A binder for this site on the bacterial ribonuclease VapC had to suit a chemically mixed, largely helical surface, where charged arginines lay beside alanines and larger hydrophobic side chains. Covering nonpolar groups releases water favorably, but burying a charge without a partner is costly.

Target sequence: MLVVDTNIVAYLLIEGDRTRDAQALYALDPEWRSEAFLLIEFSNILATYERSGDLARSQAEALLATAESRLRGLIALPHRVALEHARRFGVSAYDARFLAVAEKLRSPLVTEDARLRAAAPSLTRSLAEALMAP

Starting sequence of the 75-residue helical minibinder: HETPREKLRRILLEEEQNLSLREKGFKAAIEILQEALAEAGGGSQTIIAYIAYGKRKLAETQAKLREVRRQLAQV

Predicted starting complex, target first:
């Protein structure tokens, strides 16, 4: 079981430089968990690509449905918990939601955000670190 | 109304898509781990074990893909 942020899901589903690594991670451990905010953020990423013309409407709809099917068991944490973690680690309340789920599930958050890893090194790991020790 | 044949075809296409995703993932995992093993000088037993696991899972996935594709050809 792995805890992931929005960008890890985007790497898996939207072809790019990190897609190979995300696919490898998903094959090694397909049980991806996160905070319910992930799909709110992912849907905004899709909306942005659709407005820019980088995705057709039907592609954006299909990608959202795929993300929903791959991310079963999302956790909706209380807003107070997000605020408390944001204060504790000095990060946004949005990022704090991912840290709080990682802490709750006792599984470090897989994230490529180096600032988030620097802020909470005991609760985070990089994509490369996750691939070496799944 | 979906006929039994149409339902079977739909289920098999979904399974083929999922297995194809897993095949790509295991191929990528093996490549990444082989690169990491080379960087470690070839001596990491943990990486060697993960490569062996990935190769076994890849073979299993490819066998399942062949069977699903064989069944699709009959529907």
């Amino acid at each position: 079981m792995l805890v992931v942020d929005t960008n890890i899901v985007a790497y898996l589903l939207i072809e790019g430089d990190r897609t190979r690594d995300a696919q490898a991670l998903y094959a090694l451990d397909p049980e991806w968990r996160s905070e319910a905010f992930l799909l709110i953020e992912f849907s905004n990423i899709l909306a942005t690509y659709e407005r820019s013309g980088d995705l057709a409407r039907s592609q954006a709809e299909a990608l959202l449905a795929t993300a929903e099917s791959r991310l079963r068991g999302l956790i909706a944490l209380p807003h107070r918990v997000a605020l408390e973690h944001a204060r504790r680690f000095g990060v946004s309340a949005y990022d704090a939601r991912f840290l709080a789920v990682a802490e709750k599930l006792r599984s470090p958050l897989v994230t490529e955000d180096a600032r988030l890893r620097a802020a909470a090194p005991s609760l985070t790991r990089s994509l490369a670190e996750a691939l070496m020790a799944p | 109304h979906e006929t039994p044949r149409e339902k079977l075809r739909r289920i098999l296409l979904e399974e083929e898509q999922n297995l194809s995703l897993r095949e790509k993932g295991f191929k990528a995992a093996i490549e990444i781990l082989q690169e990491a093993l080379a960087e470690a000088g070839g001596g990491s037993q943990t990486i060697i074990a993960y490569i062996a696991y990935g190769k076994r899972k890849l073979a299993e996935t490819q066998a399942k893909l062949r069977e699903v594709r064989r069944q699709l050809a009959q529907v």

All structures and binding outcomes here were computed, and none rested on an affinity measurement.

## Mutant 1: p.Asn18Ile/p.Glu31Arg

On the binder's first helix, Asn18 hydrogen-bonded to target Arg70, and Glu31 formed a salt bridge with target Arg20. Replacing both was predicted to impair binding, so the starting design remained the incumbent. No reliable pose emerged. Isoleucine cannot make the side-chain hydrogen bond, and arginine would face a like charge, so either edit could have contributed.

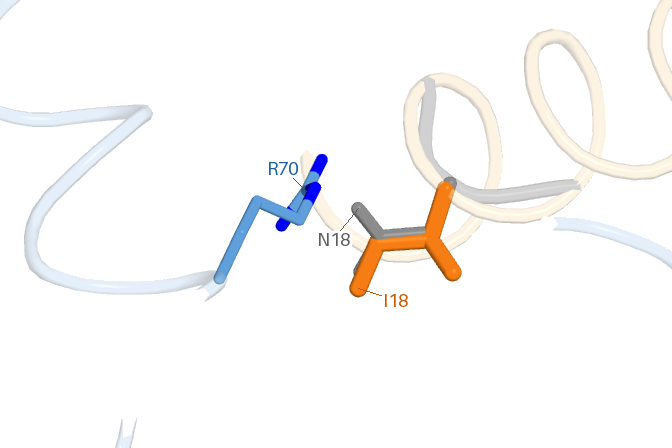
The p.Asn18Ile edit laid onto the earlier pose, with the old side chain gray, the new one orange and target Arg70 blue. Throughout, dashed lines are the polar contacts of just the one model drawn; the text goes by what most predictions agree on, which may be fewer bonds.

## Mutant 2: p.Glu14Asp

Binder Glu14, in the first helix, had no persistent target contact. With aspartate there, predicted affinity rose sharply, and this mutant became the incumbent. Asp14 formed salt bridges with target Arg70 and Arg72, while binder Gln17 gained hydrogen bonds to target Thr66 and Arg70 and packed against Thr66. Binder Ala29 lost its packing with target Ala24 and Leu28, as did binder Tyr50 with target Pro134. Since the charge was unchanged, the shorter side chain probably positioned the carboxylate better for the two arginines.

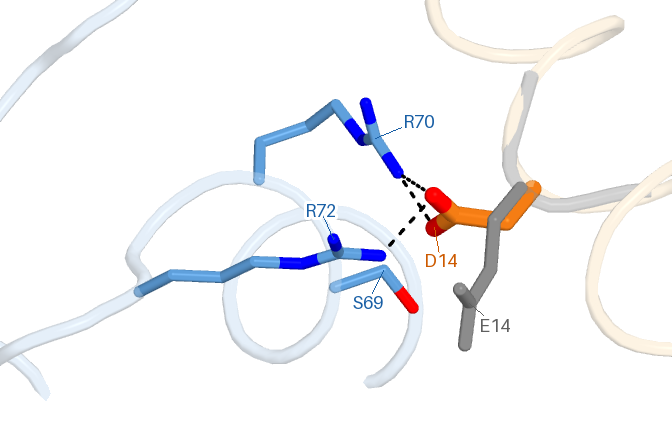
The p.Glu14Asp edit near target Ser69, Arg70 and Arg72, with the old binder laid onto the new pose.

## Mutant 3: p.Asn18Ser

In the new incumbent, binder Asn18 hydrogen-bonded to target Tyr26. Serine was computed to be strongly unfavorable. It only grazed target Tyr26 and Arg70, suggesting that its hydroxyl could not reach as far as the amide.

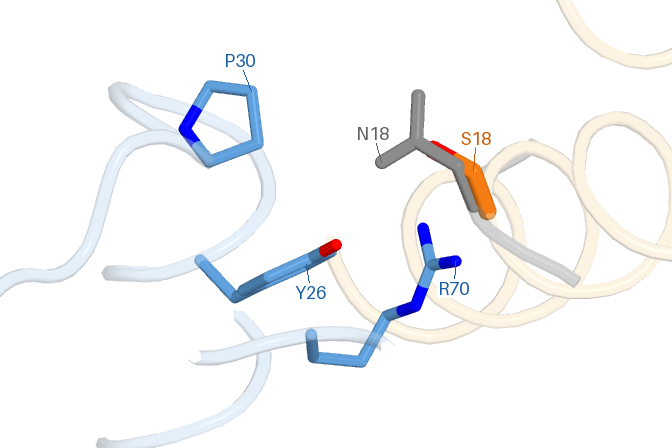
The p.Asn18Ser edit with target Tyr26, Pro30 and Arg70.

## Mutant 4: p.Gln17Trp/p.Ala28Leu

Binder Gln17 hydrogen-bonded to target Thr66 and Arg70, and Ala28, farther along the same helix, rested against target Arg20. This mutant ranked far worse than the incumbent and could not be placed confidently. Loss of the amide, crowding by the larger side chains, or both may have been responsible.

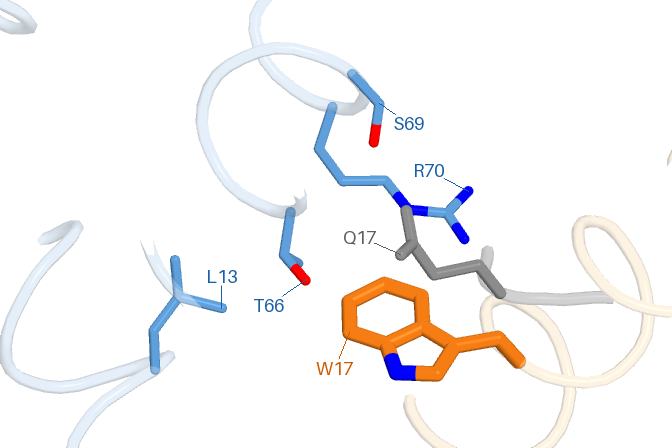
The p.Gln17Trp edit with target Leu13, Thr66, Ser69 and Arg70.

## Mutant 5: p.Gln17Leu/p.Ala28Gln

Here leucine replaced the binder glutamine that engaged target Thr66 and Arg70, and glutamine replaced the alanine beside target Arg20. Predicted affinity fell steeply, and the pose was again uncertain. Both pairs of edits removed an amide at binder position 17 and enlarged position 28, so the two possible costs could not be separated.

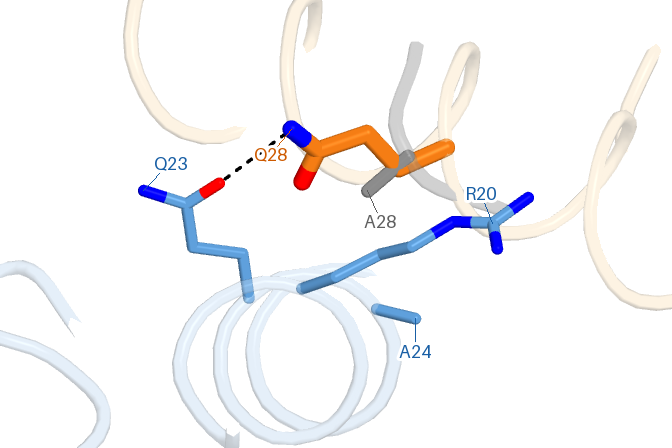
The p.Ala28Gln edit with target Arg20, Gln23 and Ala24.

## Mutant 6: p.Glu31Trp

Binder Glu31 made only marginal contact with target Arg20 in the incumbent. Tryptophan was predicted to be highly deleterious. Its ring packed against Arg20, but binder Glu35 lost its salt bridge to that arginine. The added packing apparently did not compensate for the lost charge pairing.

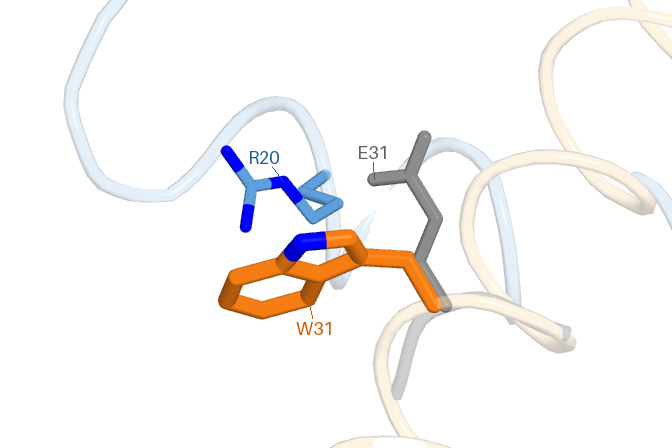
The p.Glu31Trp edit with target Arg20.

## Mutant 7: p.Asp14Trp/p.Leu21Phe

Binder Asp14 paired with target Arg70 and Arg72, while Leu21, two turns along, lay against target Tyr26 and Arg70. The aromatic replacements together were computed to be very unfavorable. The pose shifted: Trp14 found no stable partner, and Phe21 reached target Leu12 as well. Binder Ala28 and Ala29 gained packing, but Gln17 lost its target contacts. The dismantled polar network probably outweighed the new hydrophobic contact.

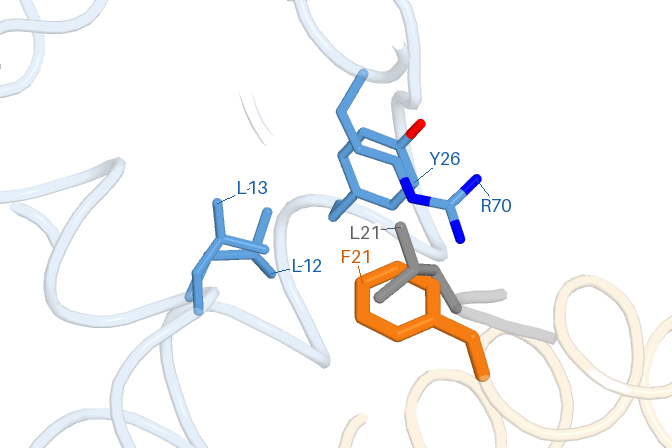
The p.Leu21Phe edit with target Leu12, Leu13, Tyr26 and Arg70.

## Mutant 8: p.Asn18Ala

This edit removed the binder amide that hydrogen-bonded to target Tyr26. The mutant ranked worse. Ala18 scarcely reached target Tyr26 and Arg70, consistent with a cost for the missing bond. The contacts did not explain why the penalty was milder than with serine.

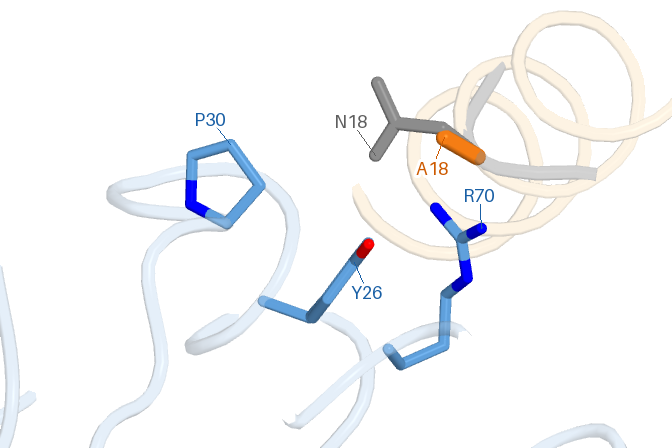
The p.Asn18Ala edit with target Tyr26, Pro30 and Arg70.

## Mutant 9: p.Asn18Gln

Glutamine extended binder Asn18, the hydrogen-bond partner of target Tyr26, by one methylene. It was predicted to impair binding severely. Gln18 packed against Tyr26 without the bond, and binder Gln17 lost its packing with target Thr66. Together with serine and alanine, this suggested a need for an amide at asparagine's particular reach.

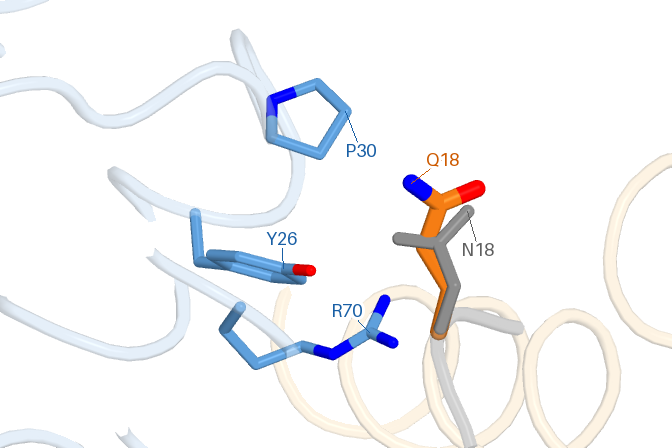
The p.Asn18Gln edit with target Tyr26, Pro30 and Arg70.

## Mutant 10: p.Ala28Thr/p.Glu31Arg

Binder Ala28 packed against target Arg20, which binder Glu31 also brushed. Changing both produced a large fall in predicted affinity and left no dependable pose. Branched threonine may have fitted the helix poorly, or the new arginine may have repelled target Arg20.

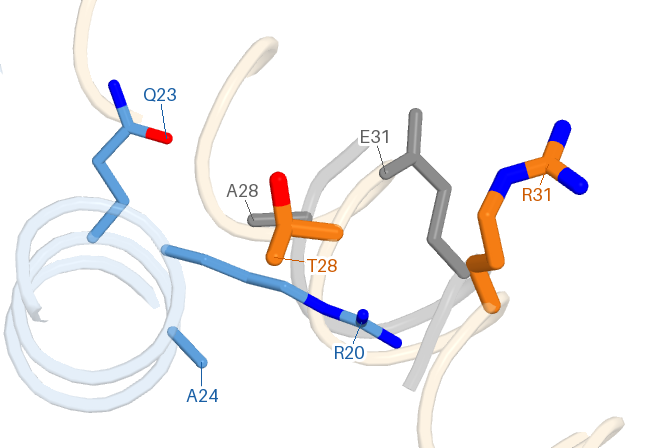
The p.Ala28Thr/p.Glu31Arg edits with target Arg20, Gln23 and Ala24.

## Mutant 11: p.Arg22Ile/p.Gly54Leu

Binder Arg22, in the first helix, lay across target Tyr26, Ala27 and Pro30 and hydrogen-bonded to the Ala27 backbone. Gly54, in the binder's second helix, had no lasting target contact. The pair of edits was predicted to be beneficial and was carried forward.

Ile22 kept the packing without the hydrogen bond, and Leu54 lightly touched target Leu28. Binder Asn18 gained a hydrogen bond and packing with target Arg70, and binder Ala28 met target Ala24. Isoleucine may have suited this nonpolar patch, and leucine may have stabilized the helix relative to glycine, but neither was tested alone.

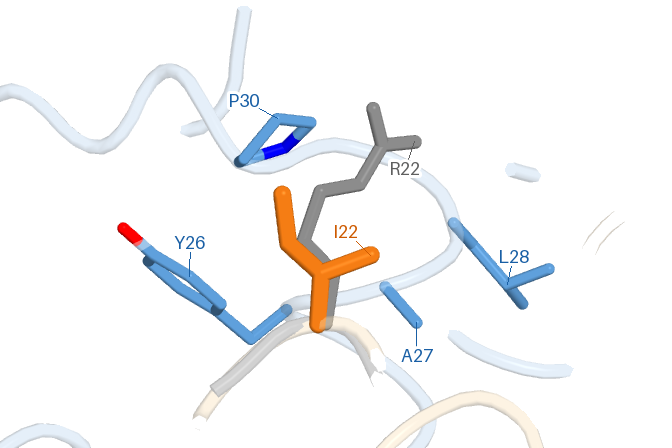
The p.Arg22Ile edit with target Tyr26, Ala27, Leu28 and Pro30.

## Mutant 12: p.Asp14Pro/p.Ile22Leu

Binder Asp14 bridged target Arg70 and Arg72, and binder Ile22 covered target Tyr26, Ala27 and Pro30. The mutant ranked far worse than the new incumbent. Pro14 had no consistent contact, Leu22 missed target Pro30, and binder Gln17 disengaged from target Thr66 and Arg70. Proline removed the charge and may have distorted the helix, although reduced packing by leucine could also have mattered.

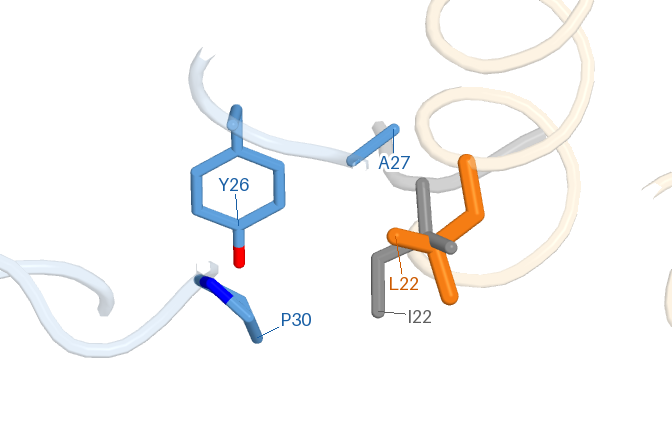
The p.Ile22Leu edit with target Tyr26, Ala27 and Pro30.

## Mutant 13: p.Gln17Trp/p.Gly25Tyr

Aromatic residues replaced binder Gln17, the partner of target Thr66 and Arg70, and first-helix Gly25, which skimmed target Gln23, Ala24 and Ala27. The combination was computed to be strongly unfavorable, with no trustworthy placement. Tyrosine may have lacked room between the helices, while tryptophan could not be expected to reproduce glutamine's hydrogen bonds.

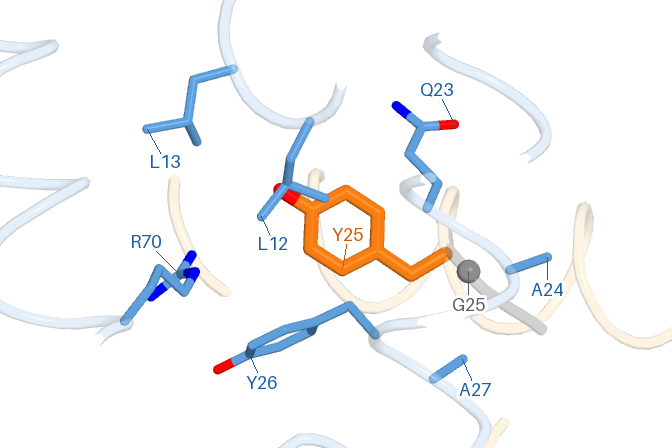
The p.Gly25Tyr edit with target residues including Gln23, Ala24, Tyr26 and Ala27.

## Mutant 14: p.Tyr50Phe

Binder Tyr50, in the second helix, made only glancing contact with target Leu28. Removing its hydroxyl was predicted to be about neutral, and the incumbent was retained. Phe50 had no persistent target contact, consistent with a peripheral position.

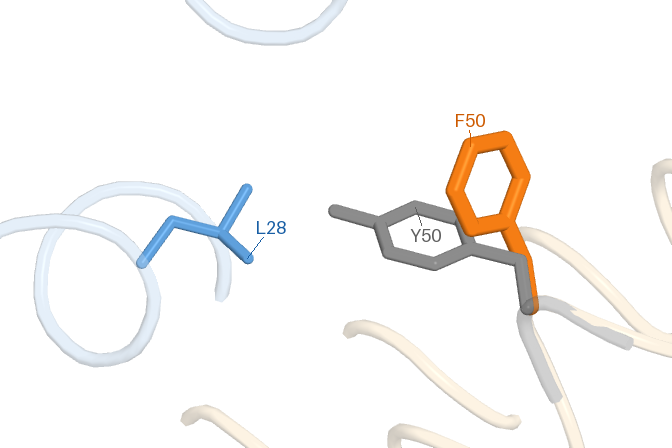
The p.Tyr50Phe edit with target Leu28.

## Mutant 15: p.Leu21Phe/p.Phe26Arg

On the binder's first helix, Leu21 contacted target Tyr26 and Arg70, and Phe26 covered target Ala27. Predicted affinity fell greatly when both were replaced, and the bound arrangement was unresolved. Extra bulk at position 21, a charge facing a nonpolar surface, or both could have accounted for this.

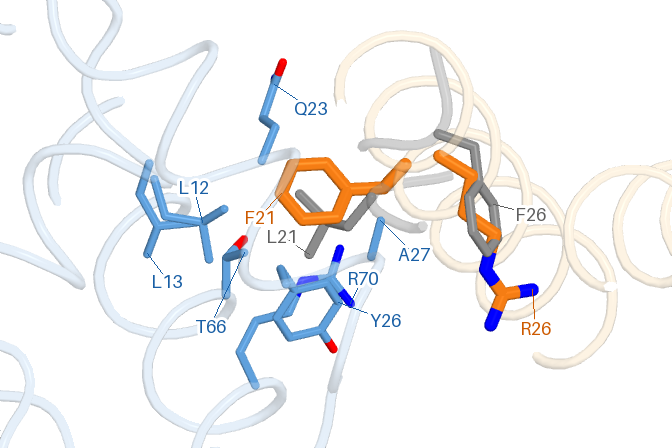
The p.Leu21Phe/p.Phe26Arg edits with target residues including Leu12, Tyr26, Ala27 and Arg70.

## Mutant 16: p.Lys24Val/p.Leu33Phe

Binder Lys24 just reached target Gln23, and Leu33, also in the first helix, had no stable target contact. These edits were predicted to improve binding, and both were kept. Val24 packed against target Gln23 and Phe33 against target Met132, while binder Gln17 lost its packing with target Thr66 but retained its hydrogen bonds. Broader nonpolar contact probably helped, though each edit's share was unknown.

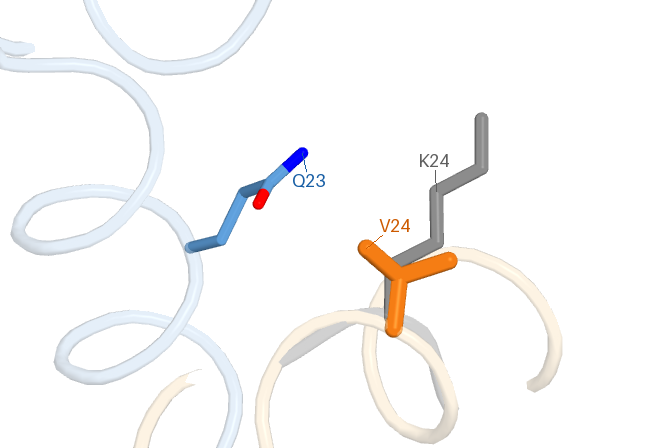
The p.Lys24Val edit with target Gln23.

## Final design and target preferences

Mutant 16 was the best overall and ranked far better than the start. It carried p.Glu14Asp/p.Arg22Ile/p.Lys24Val/p.Leu33Phe/p.Gly54Leu, and its interface was predicted with confidence.

Final sequence: HETPREKLRRILLDEEQNLSLIEVGFKAAIEIFQEALAEAGGGSQTIIAYIAYLKRKLAETQAKLREVRRQLAQV

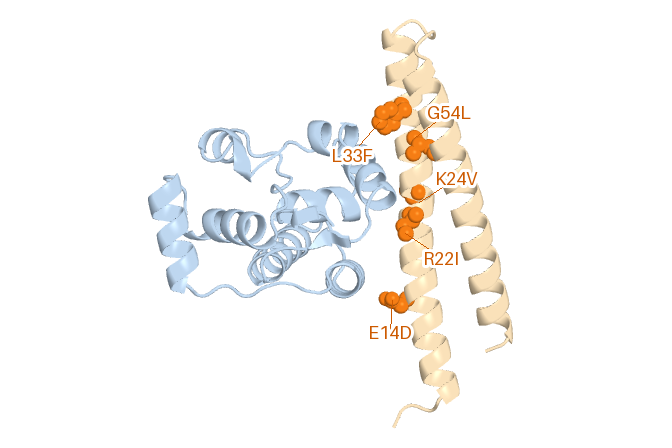
The final complex, with the target pale blue, the binder pale orange and side chains that differ from the start as orange spheres.

The predictions favored an interface carried by the binder's first helix, with acidic residues flanking a nonpolar middle. At one end, short, acidic Asp14 paired with target Arg70 and Arg72, and the amides of Gln17 and Asn18 linked target Thr66, Arg70 and Tyr26. At the other, binder Glu31 and Glu35 paired with target Arg20.

Elsewhere, the preferred binder presented hydrophobic Leu21, Ile22 and Phe26 around target Tyr26 and Ala27, Val24 to target Gln23, Ile32 to target Arg20 and Asp21, and Phe33 to target Met132. It kept small residues at positions 25, 28 and 29.

The predictions disfavored shortening or lengthening binder Asn18 and replacing Glu31 with tryptophan. On the less direct evidence of paired edits, they also argued against removing binder Asp14 or Gln17, enlarging positions 21, 25 or 28, and placing arginine at 26 or 31.